# A minibinder against a MarR family regulator

The surface this binder covers is largely helical, with aromatic and aliphatic side chains set among polar and charged ones and a short loop alongside. It belongs to a MarR family winged helix-turn-helix transcriptional regulator from Liquorilactobacillus. The binder, 63 residues long, meets it with two helices.

Target sequence: MSVYTTNRYFHQLYAWILQADGLTYLQYMVLLNVERQPNCSLADICQTLGLDNNTLTPVTQKLLQKEWLIKERSTADRRRWILKLTPMAVERFGKLRGQVEKLQTRLIGNSTSEFEHILRQSHALNQRLEEVLQQGELDGKSEN

Starting binder: NRRRRRRAKITAQMFLHILLDLFEPLLALRRAEGDDDDDEESNAEIKSIIYDMAEELYNVLAQ

The two are predicted to dock like this:
């Protein structure tokens, strides 16, 4: 299975879960990282997600507008703004995380080790196919 | 073009973090149960595969 198709299916599954709250997956990821990183800034989230400020600023502004996030000045450095979940967001995100965890359990199936094995074999096959394609001699070798 | 590469990066990073989050229970279990080199090597191997998959997605989308 190609990484393209795998990504499309993950996007669809998360969209179904997130639809009830009107969240995009990227909005979900910002909320997740605010919950996991107490007193984080937008810069901290950008570093964690490997995305630039231009990408995450509009995402964060939307979450502020929807009152999922609030912005506060850091007590340790008052020039620094930190992000926190609102009380509404704490409650709703808790339920949302439960739905995501159910999805993850269904995807893993019997055990995480079994899912890991499937992932390793698919990746190994893709690497071997790529090596054959890069060698570029398959047609030339078939002629004697 | 720059717009396609930017979108590809965003998509690839989202895919990366979906996979890392999916595997986090396994990674955490290996850290808790096994402090030996074999468990740390296994975690590093699966992370390497996950990063490779995200890079592959970026390359496909950035074309």

All structures and binding effects described here are computed rather than measured. Each step makes one swap in the parent sequence, the best binder so far, and is judged against it.

## Step 1. Q13R

Once Q13R is made, the predicted interaction with the target stays about as it was. In binder helix 1, glutamine and arginine both hydrogen-bond to the backbone of target L49 and lie against loop residues G50 and L51. The added charge seems to offer little, and the swap is dropped.

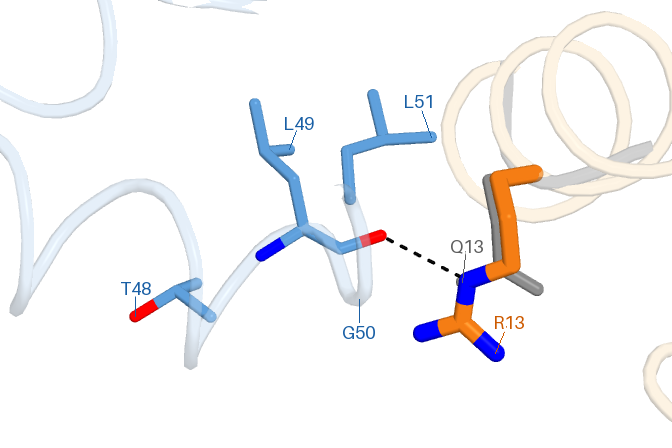
Q13R beside target T48, L49, G50 and L51, with the old side chain gray, the new one orange and target residues blue. Here and below, any dashes link polar atoms that lie close in one sampled model; the text follows the consensus of the predictions, so the two can differ.

## Step 2. M14Q

The predicted outcome for M14Q, compared with the parent sequence, is a large loss. M14 in helix 1 rests against target Y25 and L26. A polar amide may suit these neighbors less well in this parent, but the variant cannot be placed reliably on the target, so the cause is uncertain. Methionine stays.

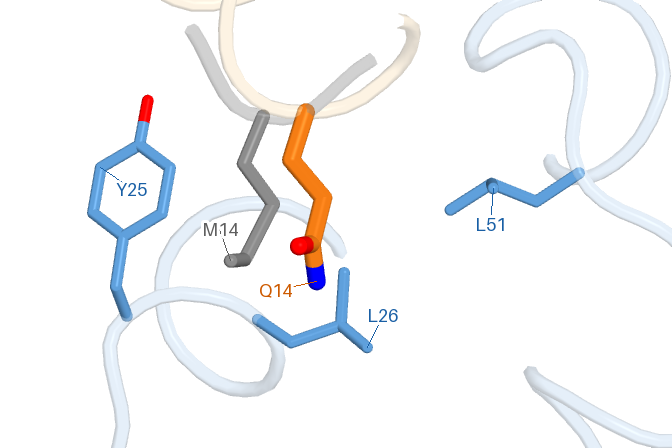
M14Q, laid onto the earlier design's pose, with target Y25, L26 and L51.

## Step 3. E56R

Applied to this binder, E56R yields looser predicted binding. The helix 2 glutamate touches target V3, whereas arginine turns to target N126 and E130, forming a salt bridge with the latter. Binder S42 also loses its backbone hydrogen bond to target R120. The new ion pair apparently fails to repay these losses, and E56 remains.

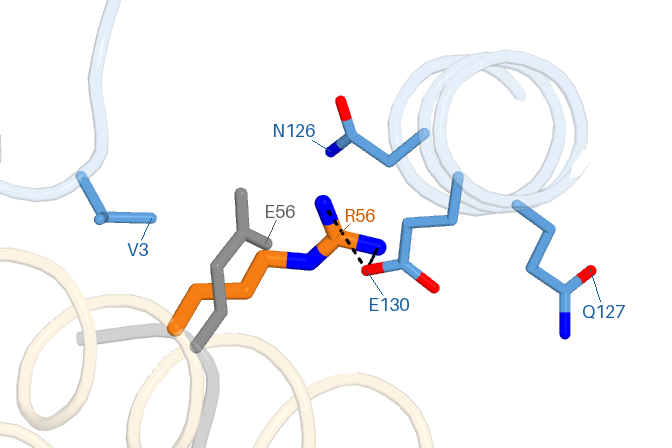
E56R with target V3, N126, Q127 and E130.

## Step 4. T11E

Given T11E, binding is expected to improve. The helix 1 threonine only grazes target N7, while glutamate lies against both N7 and H11 and hydrogen-bonds to them. Binder M14 also gains contact with target M29. The longer side chain probably brings its acceptor oxygens within reach of donors that threonine leaves unused. T11E enters the parent sequence.

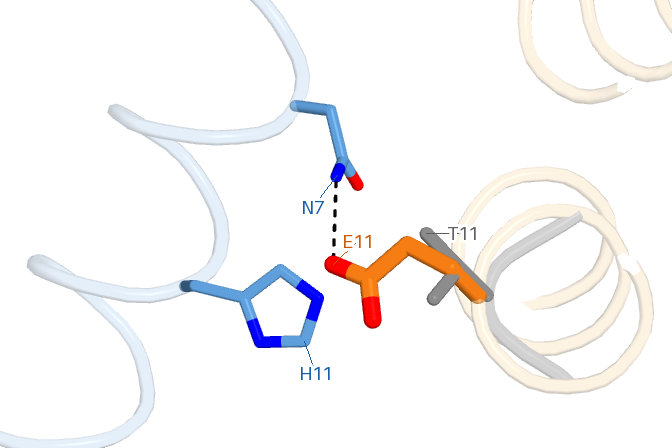
T11E with target N7 and H11.

## Step 5. P25A

With P25A in place, the modelled interaction is strengthened. Proline makes no lasting target contact, but alanine settles against target Q104. Proline also lacks the backbone NH that a helix normally uses, so its removal may let helix 1 seat better. Contacts do shift elsewhere: binder I18 gains target H11, for example, while binder F23 leaves target F115, E116 and L119. P25A is carried forward with T11E.

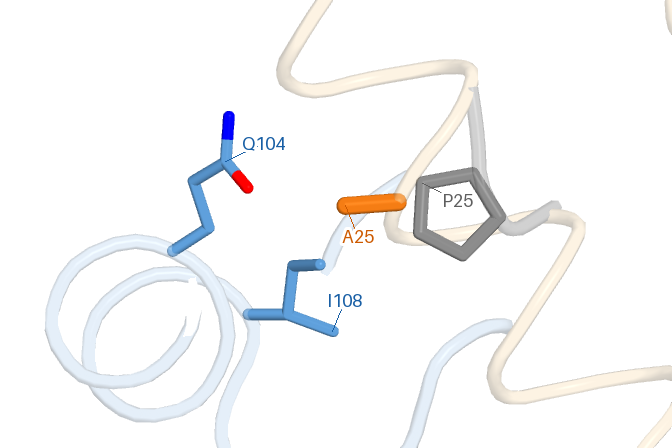
P25A with target Q104 and I108.

## Step 6. L19S

Against the updated parent sequence, L19S is a predicted loss. Leucine in helix 1 leans on the ring of target F10, which serine scarcely reaches. Binder M14 and I18 also lose touch with target H11. Reduced nonpolar cover for F10 plausibly outweighs contacts gained elsewhere, and leucine is kept.

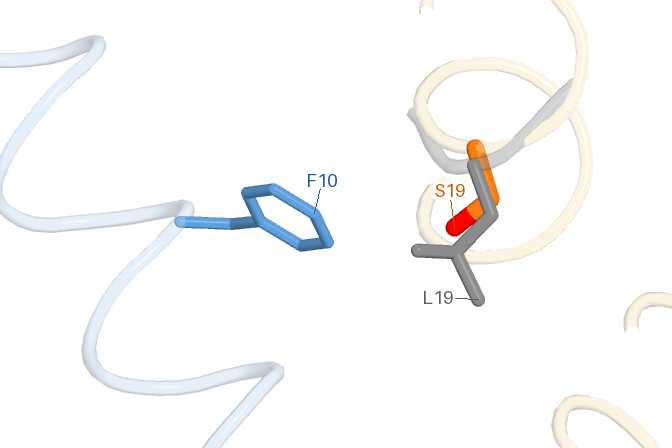
L19S with target F10.

## Step 7. R30Y

R30Y yields a binder predicted to hold the target more loosely. Arginine in helix 1 hydrogen-bonds to target T112 and forms a salt bridge with target E116. Tyrosine merely rests on T112. The missing charge pair is a likely cause, and the swap is set aside.

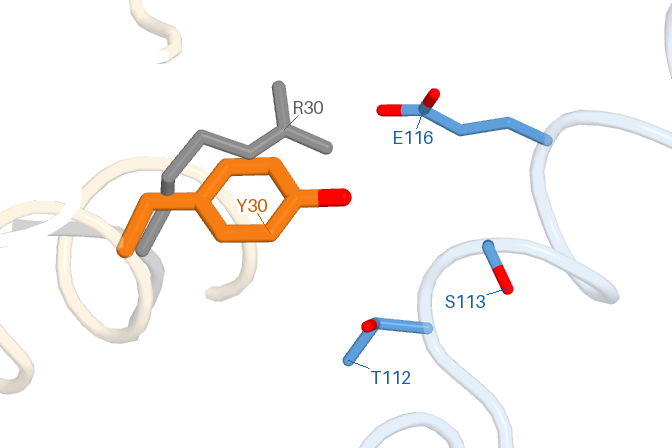
R30Y with target T112, S113 and E116.

## Step 8. R30K

Given R30K, expected binding is essentially unaltered. Lysine keeps the salt bridge to target E116 and touches target T112, whose hydrogen bond is now with binder E33. Taken with the tyrosine result, this suggests that positive charge matters more here than arginine's particular shape. The parent sequence retains R30.

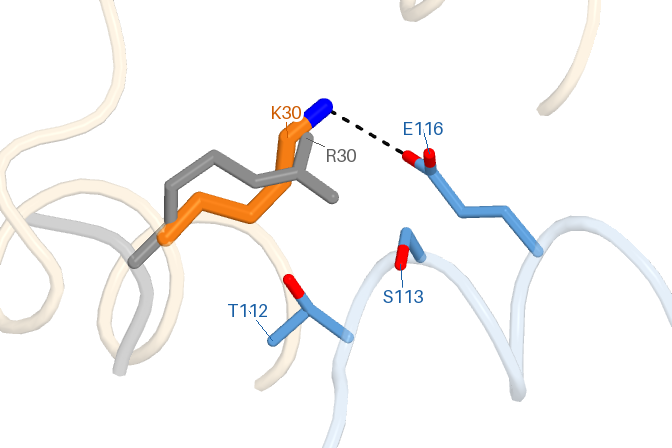
R30K with target T112, S113 and E116.

## Step 9. H17Y

Once H17Y is made, the computed interaction is preserved. Either ring, projecting from helix 1, sits against target M29 and L49, and the hydrogen bond moves from the backbone of L49 to that of T48. The site appears to accept either aromatic donor. With no clear gain, H17 stays.

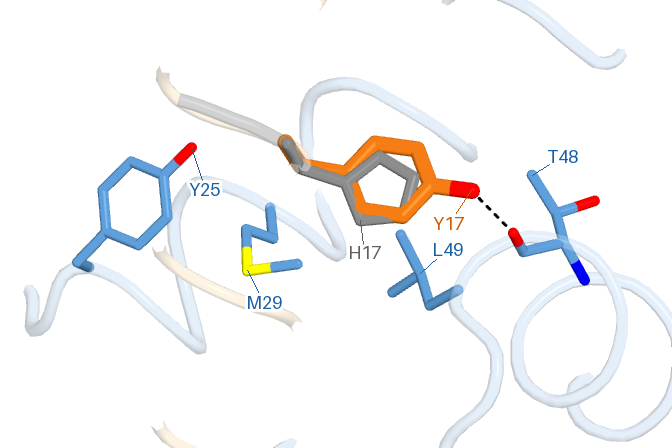
H17Y with target Y25, M29, T48 and L49.

## Step 10. Q13K

The predicted outcome for Q13K is a wash. Lysine still lies along target G50 and L51 but gives up the hydrogen bond to the L49 backbone, which suggests that this bond contributes little. Glutamine is retained.

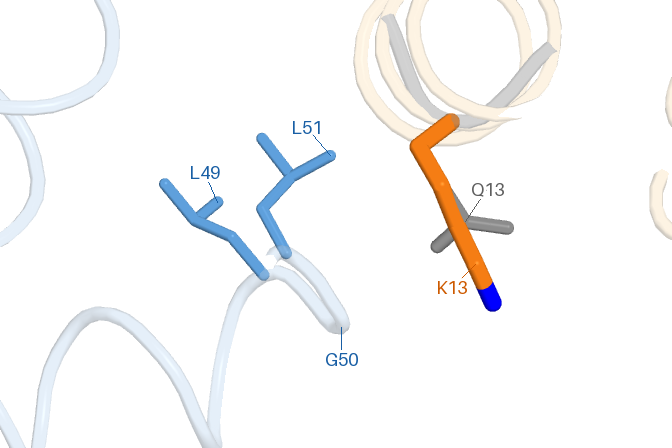
Q13K with target L49, G50 and L51.

## Step 11. L19E

Applied to the parent sequence, L19E yields weaker modelled binding. Glutamate still contacts target F10, as leucine does, though binder I18 loses target H11. Since both serine and glutamate fall short, the ring seems to need a nonpolar partner, and reaching it is not enough. L19 stays.

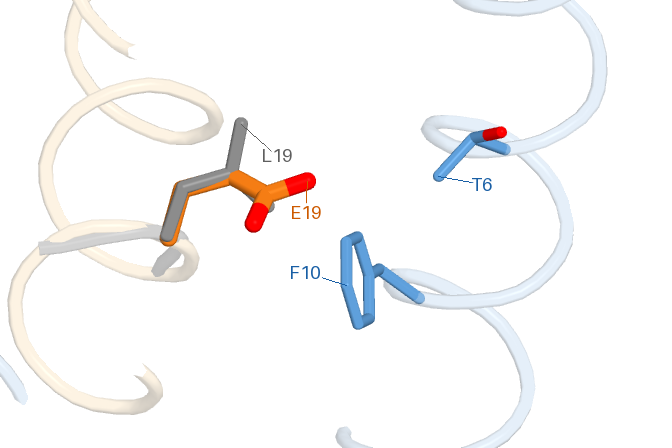
L19E with target T6 and F10.

## Step 12. M14Q

Given M14Q, now alongside T11E and P25A, binding is expected to be about the same. Glutamine keeps methionine's contacts with target H11, Y25 and L26, although binder E11 loses its hydrogen bond to H11. The contrast with step 2 suggests that a better anchored helix can absorb the swap, but neither earlier change can be credited alone. M14 remains.

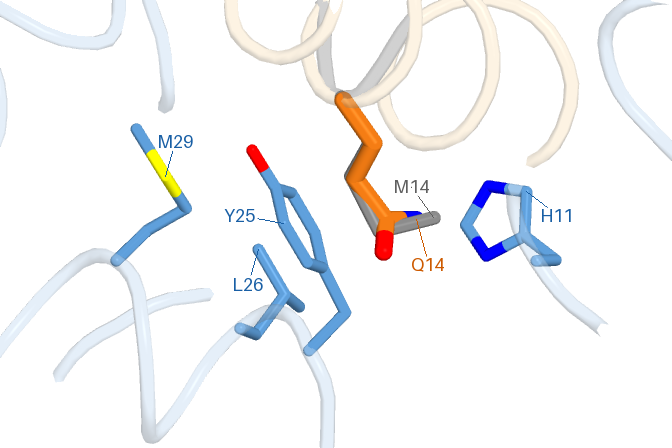
M14Q with target H11, Y25, L26 and M29.

## Step 13. E45V

After E45V, the predicted interaction holds at about the parent's level. The helix 2 glutamate forms a salt bridge with target R120, which valine only brushes. That ion pair appears dispensable, perhaps because water competes for both charges. The swap is not adopted.

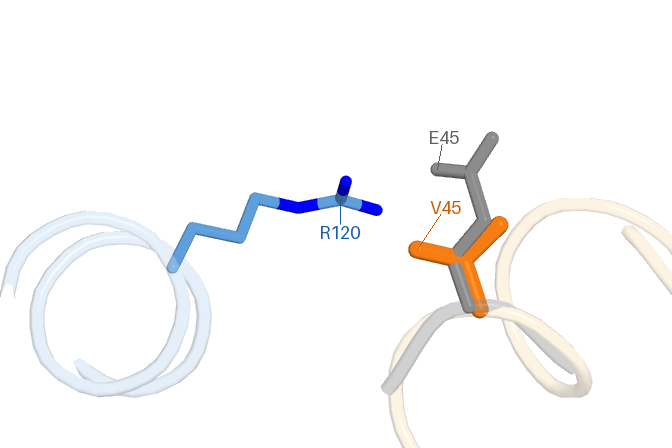
E45V with target R120.

## Step 14. L29A

Compared with the parent sequence, L29A is a computed wash. Leucine in helix 1 fits against target T105 and I108, whereas alanine just skims I108 and T112. Binder L22 loses target F10, and binder E33 replaces R30 in hydrogen-bonding to T112. These changes may roughly cancel, and leucine is kept.

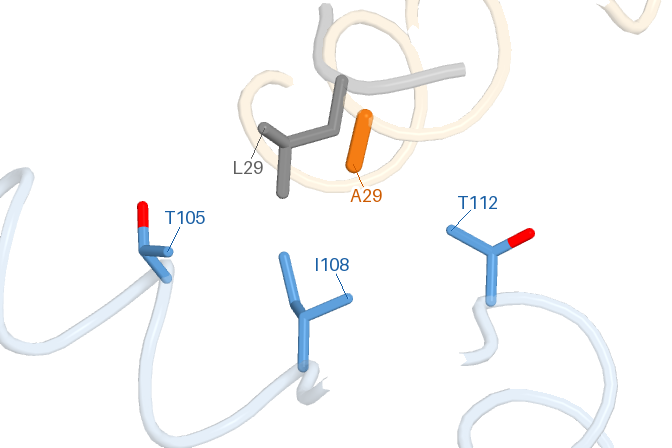
L29A with target T105, I108 and T112.

## Step 15. Q13R

Q13R, applied to the current parent sequence, yields a binder predicted to be equivalent. Arginine again reproduces glutamine's hydrogen bond to the target L49 backbone and its contacts with G50 and L51. This spot seems content with various long polar side chains, and Q13 stays.

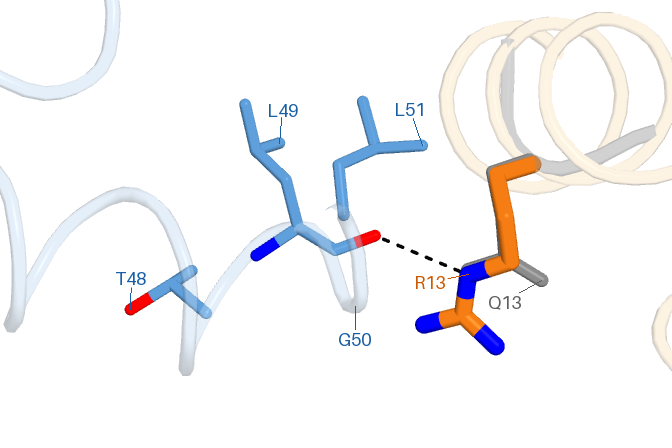
Q13R with target T48, L49, G50 and L51.

## Step 16. E45D

Given E45D, expected binding is much the same. Aspartate is shorter than glutamate but keeps the salt bridge to target R120. As valine does about equally well without it, this position probably carries little of the interface. E45 remains.

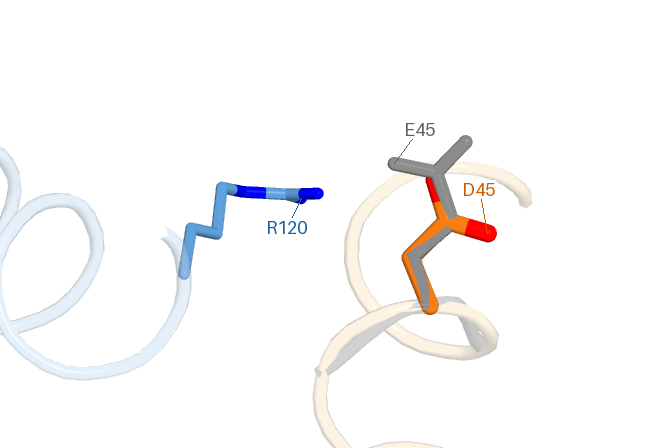
E45D with target R120.

## Step 17. L22R

Once L22R is made, the predicted interaction is severely undermined. Leucine in helix 1 nestles among target F10, Q104, I108 and F115. No dependable bound arrangement emerges for the variant, so its contacts are unknown, but a long, charged side chain probably fits poorly in this mostly hydrophobic pocket. The swap is rejected.

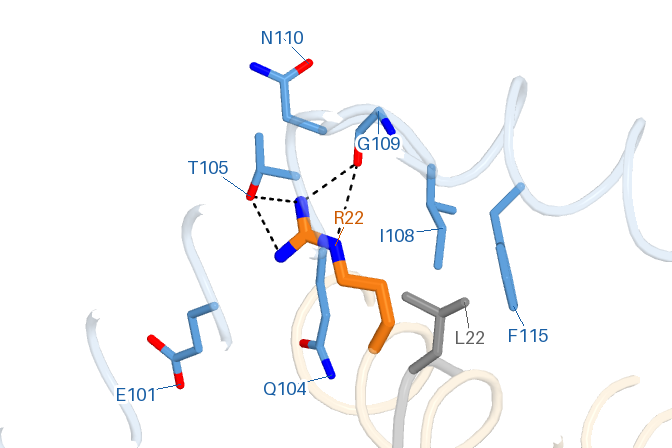
L22R with target residues including Q104, T105, I108 and F115.

## The resulting design

The best design carries T11E and P25A and is predicted to bind far better than the starting binder.

Final binder: NRRRRRRAKIEAQMFLHILLDLFEALLALRRAEGDDDDDEESNAEIKSIIYDMAEELYNVLAQ

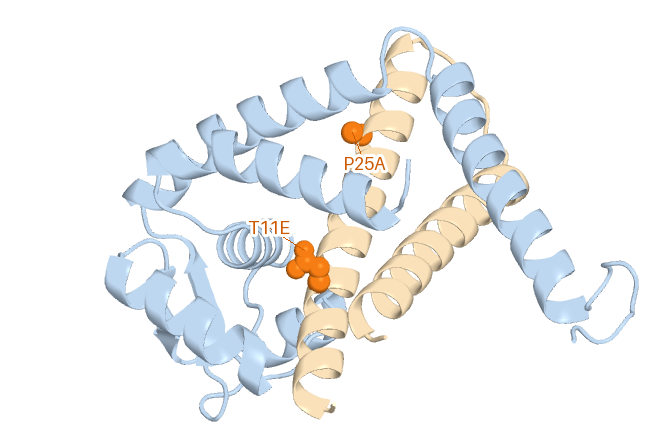
The whole final complex, with the target pale blue, the binder pale orange and the side chains changed by T11E and P25A as orange spheres.

## What this target wants

The predictions favor a nonpolar face on binder helix 1, with leucines at 19 and 22 against target F10 and its neighbors. Binder F15 and I18 share that face but are untested. Around it, they favor glutamate at 11 for target N7 and H11, alanine over proline at 25, and arginine or lysine at 30 for target E116.

Binder positions 13, 17, 29 and 45 tolerate the swaps tried. Methionine is the safer choice at 14, where glutamine is tolerated only in the improved parent. The predictions argue against serine or glutamate at 19, arginine at 22, tyrosine at 30, and arginine at 56, where a new salt bridge comes at the expense of existing contacts.